Tuning a nanobody against an Aur1/Ipt1 domain-containing protein

The target is an inositolphosphotransferase Aur1/Ipt1 domain-containing protein from Frankiaceae.

Target sequence: MTAPTAGPTRVGVHIAEDIDYYASPLGDPEIVAEERRHFADGTWTAYLLCTVVECPHCGHHYTTDALAGVVVETTSLVDAIVWADDPSLADADDYLHEQIRDLIDTEQANPTPPTEWVPLPVP

Starting nanobody, numbered sequentially along the chain: QVQLQESGGGLVQAGGSLRLSCAASGQISRINVMGWFRQAPGKEREFVALIYWGLTTTYYADSVQGRFTISRDNAETTVYLQMNSLKPEDTAVYYCAAEVLTRGGKSEYYIYWGQGTQVTVSS

Co-folded model of the target and the binder:
Amino acid sequence: MTAPTAGPTRVGVHIAEDIDYYASPLGDPEIVAEERRHFADGTWTAYLLCTVVECPHCGHHYTTDALAGVVVETTSLVDAIVWADDPSLADADDYLHEQIRDLIDTEQANPTPPTEWVPLPVP
Amino acid sequence: QVQLQESGGGLVQAGGSLRLSCAASGQISRINVMGWFRQAPGKEREFVALIYWGLTTTYYADSVQGRFTISRDNAETTVYLQMNSLKPEDTAVYYCAAEVLTRGGKSEYYIYWGQGTQVTVSS
Repeated sequence: MTAPTAGPTRVGVHIAEDIDYYASPLGDPEIVAEERRHFADGTWTAYLLCTVVECPHCGHHYTTDALAGVVVETTSLVDAIVWADDPSLADADDYLHEQIRDLIDTEQANPTPPTEWVPLPVP
Repeated sequence: QVQLQESGGGLVQAGGSLRLSCAASGQISRINVMGWFRQAPGKEREFVALIYWGLTTTYYADSVQGRFTISRDNAETTVYLQMNSLKPEDTAVYYCAAEVLTRGGKSEYYIYWGQGTQVTVSS
């Protein structure tokens, strides 16, 4: 493995299912049951969003941050990386894309040192 | 840090209406769920209504279903509770609450509460 350099680092977000998510802590038992029904029938998904950096020298992907428990209506974006330069980020105004943009903006504003990069977990 | 400020409480006669507001400020980008709870003297705090940021779904306690409506203003991060057909049993301090997600890759969160606003329904 080569050490990352200060060259341009590609930043994105990997979207995965948050398989450990159970329910909102604000809900009473009846609301929890309704949430579980939506997860069981697949209409809602809790997502795990991982900030991704791509090493410019090796092309490997690393994670620098994550946000779990992002509950939205199920989307086809699972197992995808949305890169900072993806035109869809500029046009989207839904909650999922807002969270993706926030993660990317945070990384770009204060880049994570390569010594703290963690290999992206395989699904 | 998220701060929640309720307003709109007061004294109203049975059958009347009130509209509560809850304005969120601070690090609001990771708000996942907001809601209203209430506590009458000598009783435990109880759920009233919830609204999800990533969904179009709202939930209500059985005791207020059909009479209360929760809504939000996305531009100002404000949640409302429109209370119609008020009954003396609705007398309580009403609290706004928010679930805010944390980073780090676990389904972790903080719950923030407002100071409360008094609603008194006279017979």

All structures and outcomes here are computed predictions about the binding interface, not measurements.

What happens when the binder takes Ile31→Phe, Leu50→Phe and Tyr59→Phe? Predicted binding is about the same, so the starting design stays. In CDR2, Phe50 adds contacts with target Ser24 and Gly27, and Phe59 with target Glu35, to no evident benefit. Binder residue 31 keeps its backbone hydrogen bond to target Tyr95.

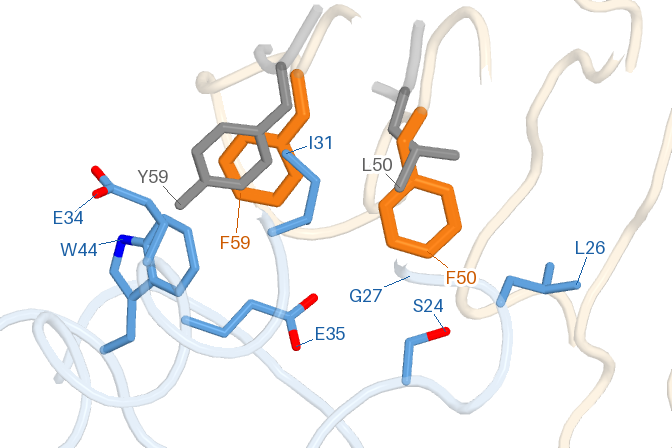
Leu50→Phe and Tyr59→Phe near target Leu26, Ile31 and Trp44, with old side chains gray, new ones orange and target residues blue. The close-ups each come from a single predicted structure, whose polar contacts are dashed; a bond that most other predictions lack is treated as absent in the text.

How do Ile31→Val and Tyr59→Asp fare? The calculation shows no real preference, and neither is kept. Val31 preserves the backbone bond. Asp59 gives up the ring's contacts with target Ile31, Glu34 and Trp44 and puts a negative charge near Glu34. The contacts do not explain why this is tolerated.

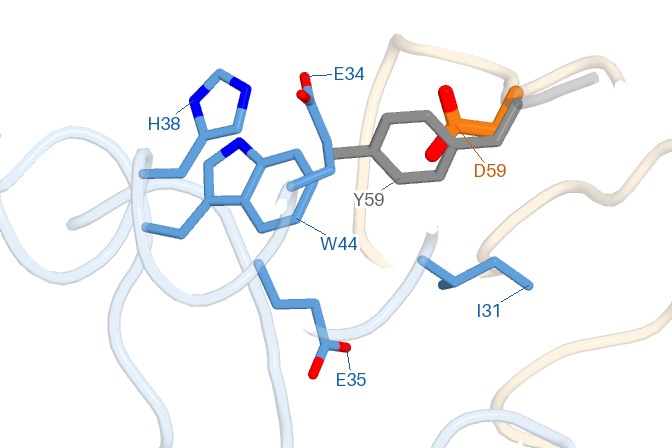
Tyr59→Asp near target Ile31, Glu34 and Trp44.

What about Gly54→Phe, Leu101→Asp and Arg103→Tyr? This mutant underperforms the starting design in silico. Phe54 settles against target Tyr95, which loses its contacts with binder Ile31 and Trp53. Asp101 still touches target Leu67 but leaves Gly69 and Val70, and Tyr103 forfeits the salt bridge to target Asp65. Any of these losses could contribute.

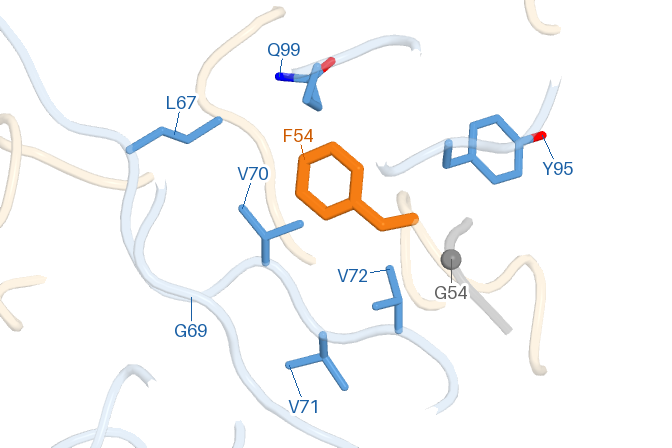
Gly54→Phe near target Val70, Tyr95 and Gln99.

What follows from Gly54→Leu with Leu101→Ser? Predicted affinity decreases sharply. Ser101 trades leucine's hydrophobic contacts for contact and a hydrogen bond with target Ala68. Leu54 meets target Val72 and Gln99, and binder Ile31 and Trp53 again lose target Tyr95, suggesting that a side chain at 54 displaces its neighbors.

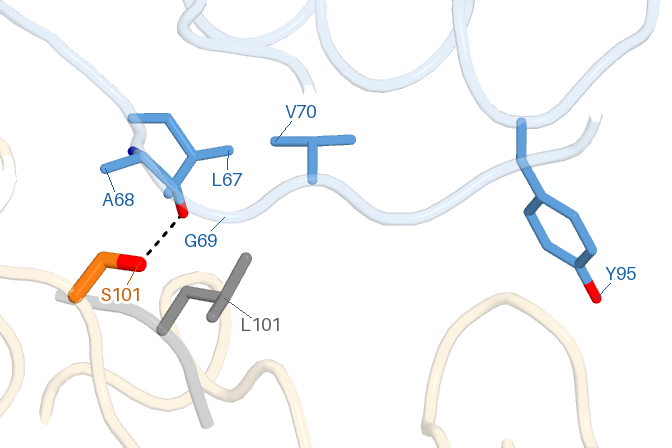
Leu101→Ser near target Leu67, Ala68 and Val70.

Do Asn32→Tyr and Glu99→Lys shift the balance? Predicted affinity hardly moves, and both are left behind. Tyr32 hydrogen-bonds to target Tyr21 in place of the Gly69 backbone. Lys99 still lies against target Pro25 and Leu26 and bonds to the Ser24 backbone, so a negative charge at 99 seems dispensable.

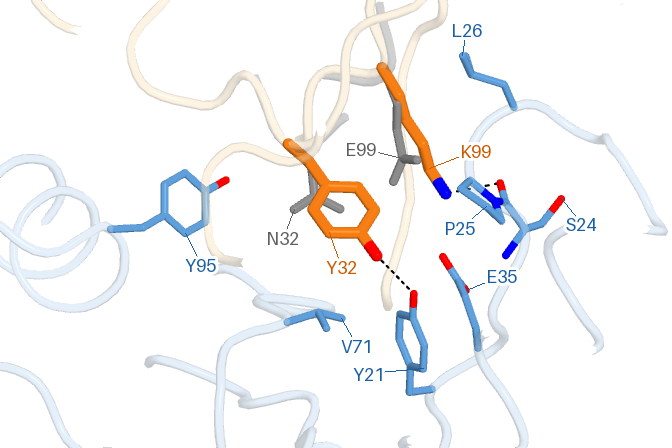
Asn32→Tyr and Glu99→Lys near target Tyr21, Ser24 and Leu26.

How does the binder respond to Thr102→Arg and Arg103→Tyr in CDR3? The mutant roughly ties in silico with the starting design, which stays. Residue 102 only grazes target Leu67 either way. Tyr103 loses the salt bridge to target Asp65, which appears expendable in this combination.

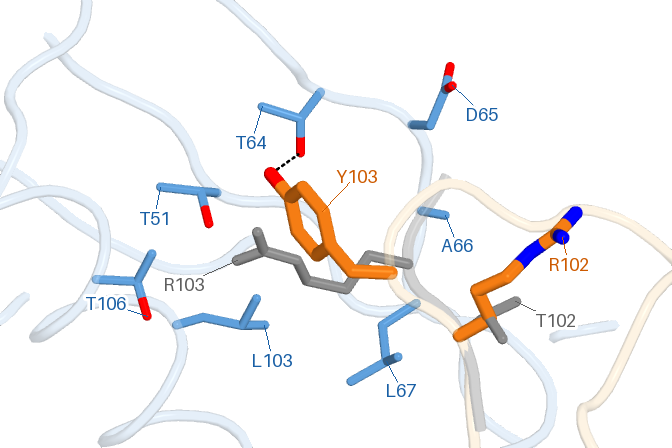
Thr102→Arg and Arg103→Tyr near target Asp65, Leu67 and Leu103.

What do Gly54→Lys and Ser107→Gly do? They are predicted to impair binding. Lys54 gains a salt bridge to target Glu98 and leans on Tyr95, but binder Trp53 loses its hold on that ring. Gly107 also drops serine's hydrogen bond to target Asp18. The new charge pair apparently cannot cover these losses.

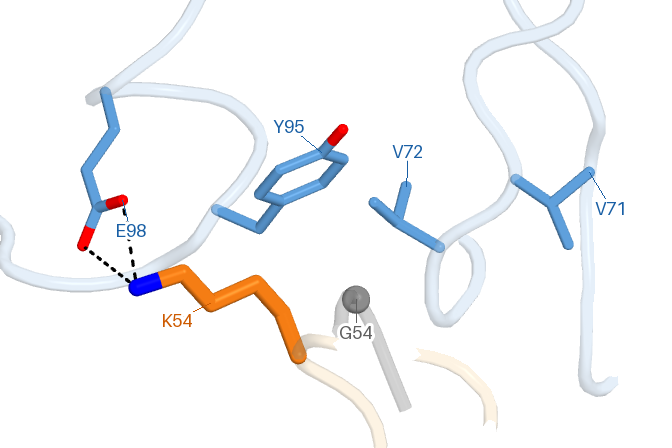
Gly54→Lys near target Tyr95 and Glu98.

Where do Gly54→Val, Leu55→Trp and Glu99→His lead? The calculation strongly disfavors them. Val54 presses against target Val72 and Tyr95, while Trp55 reaches only the partners leucine already had. His99 loses the hydrogen bond to target Ser24 and the contact with Leu26, and binder Asn32 lets go of target Gly69. Crowding in CDR2 is one plausible cause.

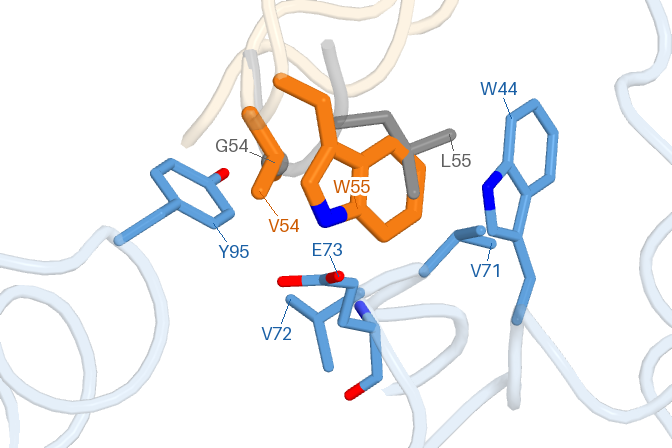
Gly54→Val and Leu55→Trp near target Trp44, Val72 and Tyr95.

What comes of Leu55→Lys, Thr57→Ile and Ile111→Phe? They are predicted to destabilize the complex greatly, and the binder cannot be placed reliably. Leu55 had rested against target Trp44, Val71 and Val72, a hydrophobic patch likely to suit lysine poorly, although no mutation can be blamed individually.

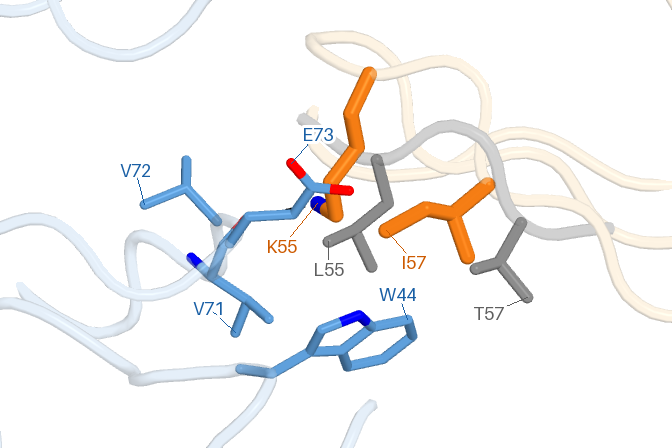
Leu55→Lys and Thr57→Ile with target Trp44, Val71 and Val72.

How do Glu99→Ser and Gly105→Trp compare with the starting design? They underperform badly in silico, leaving the binding orientation uncertain. Serine may be too short to replace glutamate along target Ser24, Pro25 and Leu26, or tryptophan may not fit where glycine skimmed target Leu48, Ala66 and Ala68.

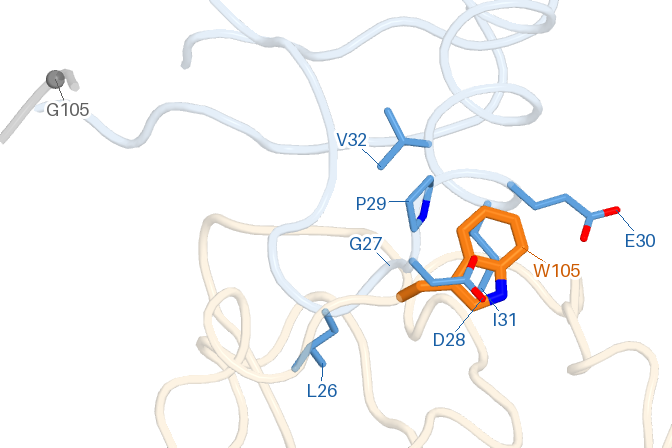
Gly105→Trp, with the mutant laid onto the earlier design's pose and target Leu26 through Val32 drawn.

What is the effect of Val33→Glu and Thr56→Ser? The pair is predicted to improve binding and gives the best design so far. Glu33 keeps valine's contact with target Leu26 and takes over the hydrogen bond to target Ser24 from binder Glu99. Ser56 bonds to target Glu73 through both backbone and side chain, where threonine hardly reached. These polar gains may outweigh repulsion between Glu33 and target Glu35.

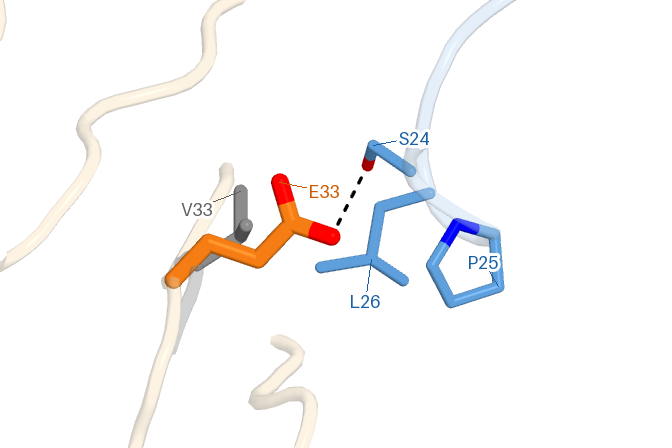
Val33→Glu near target Ser24, Pro25 and Leu26.

On this new background, what do Leu55→Ile and Thr102→Val bring? Predicted affinity increases, and both are carried forward. Ile55 touches the same target residues, Trp44 and Val71 through Glu73, and Val102 stays peripheral, while binder Arg103 gains contact with target Thr106. Isoleucine's branching may fit better, but the contacts explain little of the gain.

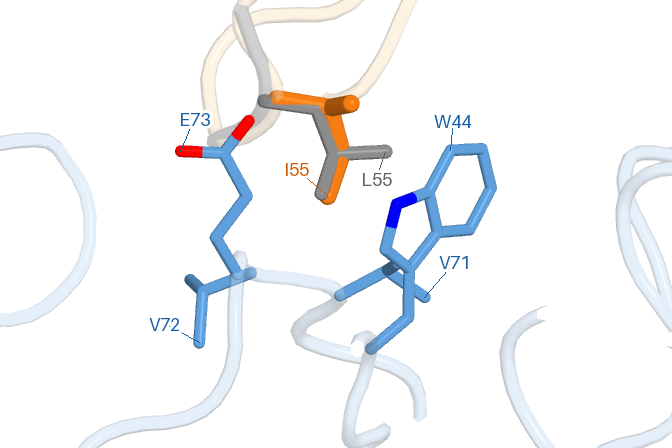
Leu55→Ile near target Trp44, Val71, Val72 and Glu73.

What if Gly54→Leu is paired with Ile55→Asn? Predicted affinity falls far below that of the best design so far, and no dependable arrangement emerges. Gly54 had been sharing a backbone hydrogen bond with target Glu73. Added bulk could disrupt it, and polar asparagine probably matches the hydrophobic patch poorly.

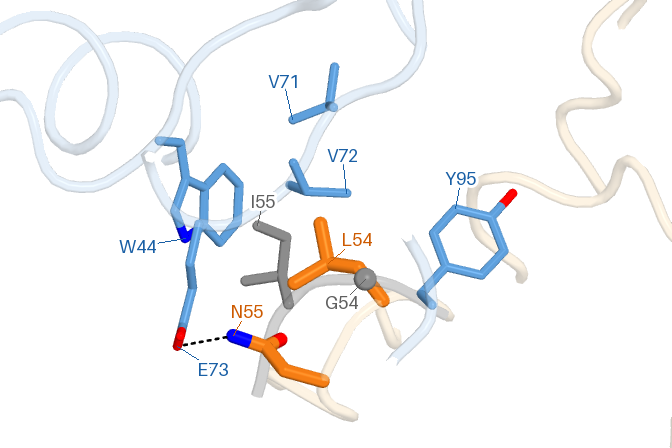
Gly54→Leu and Ile55→Asn with target Trp44, Glu73 and Tyr95.

How does the calculation treat Arg30→Tyr and Ile55→Tyr? It disfavors them. Tyr30 replaces a salt bridge to target Asp102 with a hydrogen bond and touches target Leu67. Tyr55 holds target Trp44 and Val71 but loses Val72 and Glu73, and binder Tyr52 parts from target Trp44. A large ring may be the wrong shape for this patch.

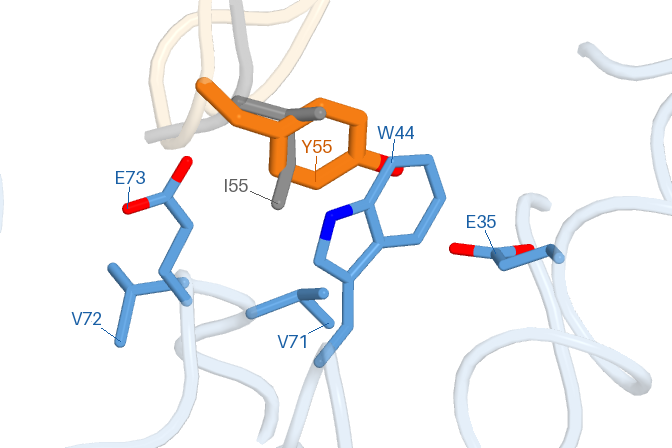
Ile55→Tyr near target Trp44, Val71, Val72 and Glu73.

What results from Ser56→Ile, Leu101→Arg and Gly105→Tyr? This mutant outperforms the best design so far in silico and replaces it. Tyr105 exchanges glycine's backbone bond to target Ala66 for a spread of contacts across Cys50, Thr63, Asp65 and Ala66, with a hydrogen bond to Thr63. Arg101 stays against target Leu67, and both it and binder Gly104 bond to the target's Ala68 backbone. Ile56 retains the backbone bond to target Glu73. Fuller coverage of the target's strands may explain the gain, though no mutation is isolated.

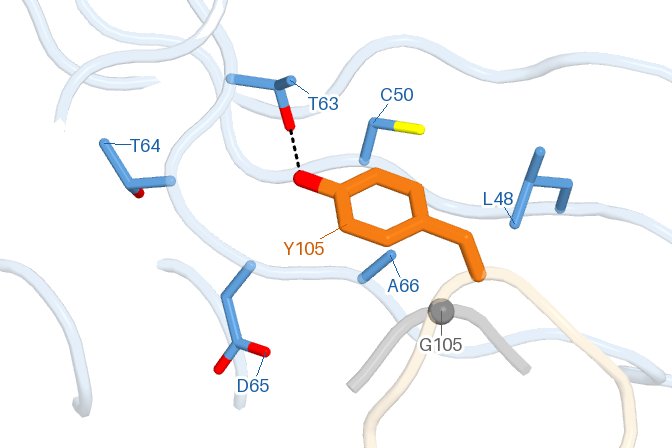
Gly105→Tyr near target Cys50, Thr63, Asp65 and Ala66.

What happens with Ile31→Phe and Arg103→Val? They are predicted to destabilize the complex and are dropped. Phe31 keeps the backbone bond to target Tyr95. Arg103 had formed salt bridges with target Asp65 and Asp102, bonded to Thr106 and lain along Leu67 and Leu103, a network that short, neutral valine cannot sustain. Binder Ile56 also loses its bond to target Glu73. Arginine probably matters more here than in the starting design, where it engaged only Asp65.

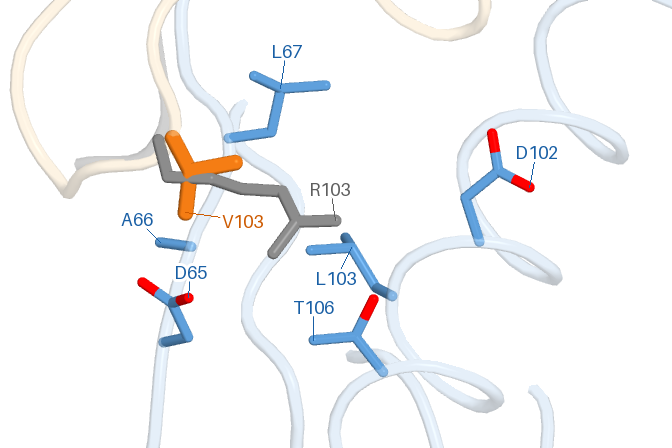
Arg103→Val near target Asp65, Asp102 and Thr106.

The best design overall carries Val33→Glu, Leu55→Ile, Thr56→Ile, Leu101→Arg, Thr102→Val and Gly105→Tyr. It is predicted to bind far better than the starting design, with a confidently modeled interface.

Final sequence: QVQLQESGGGLVQAGGSLRLSCAASGQISRINEMGWFRQAPGKEREFVALIYWGIITTYYADSVQGRFTISRDNAETTVYLQMNSLKPEDTAVYYCAAEVRVRGYKSEYYIYWGQGTQVTVSS

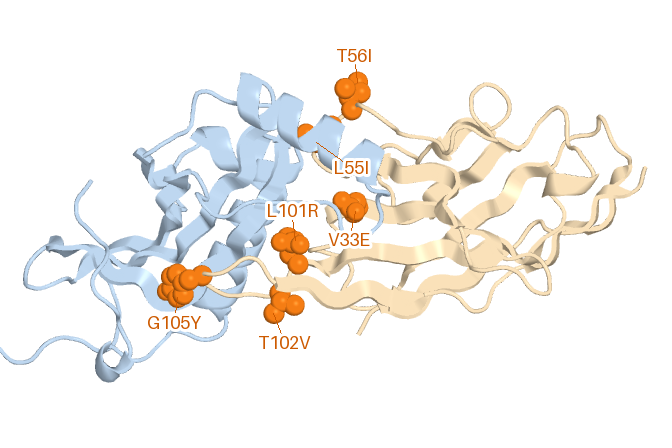
The whole final complex, with the target pale blue, the binder pale orange and side chains that differ from the start as orange spheres.

In CDR2, the predictions favor glycine at 54, a branched aliphatic residue at 55 against target Trp44, Val71 and Val72, and backbone bonds to target Glu73, with binder Trp53 resting on target Tyr95. Around target Ser24 and Leu26, they favor Glu33, which combines hydrogen bonding with surface contact. In CDR3, they favor Arg101 and Gly104 bonding to the target's backbone, Arg103 spanning target Asp65 and Asp102, and Tyr105 covering target Cys50 and Thr63. Binder positions 31 and 59 appear tolerant.

The calculations argue against a larger residue at 54, charged, polar or aromatic residues at 55, Trp105 paired with Ser99, and shortening Arg103 once its network has formed. Because the mutations come in groups, each single-position preference remains an inference.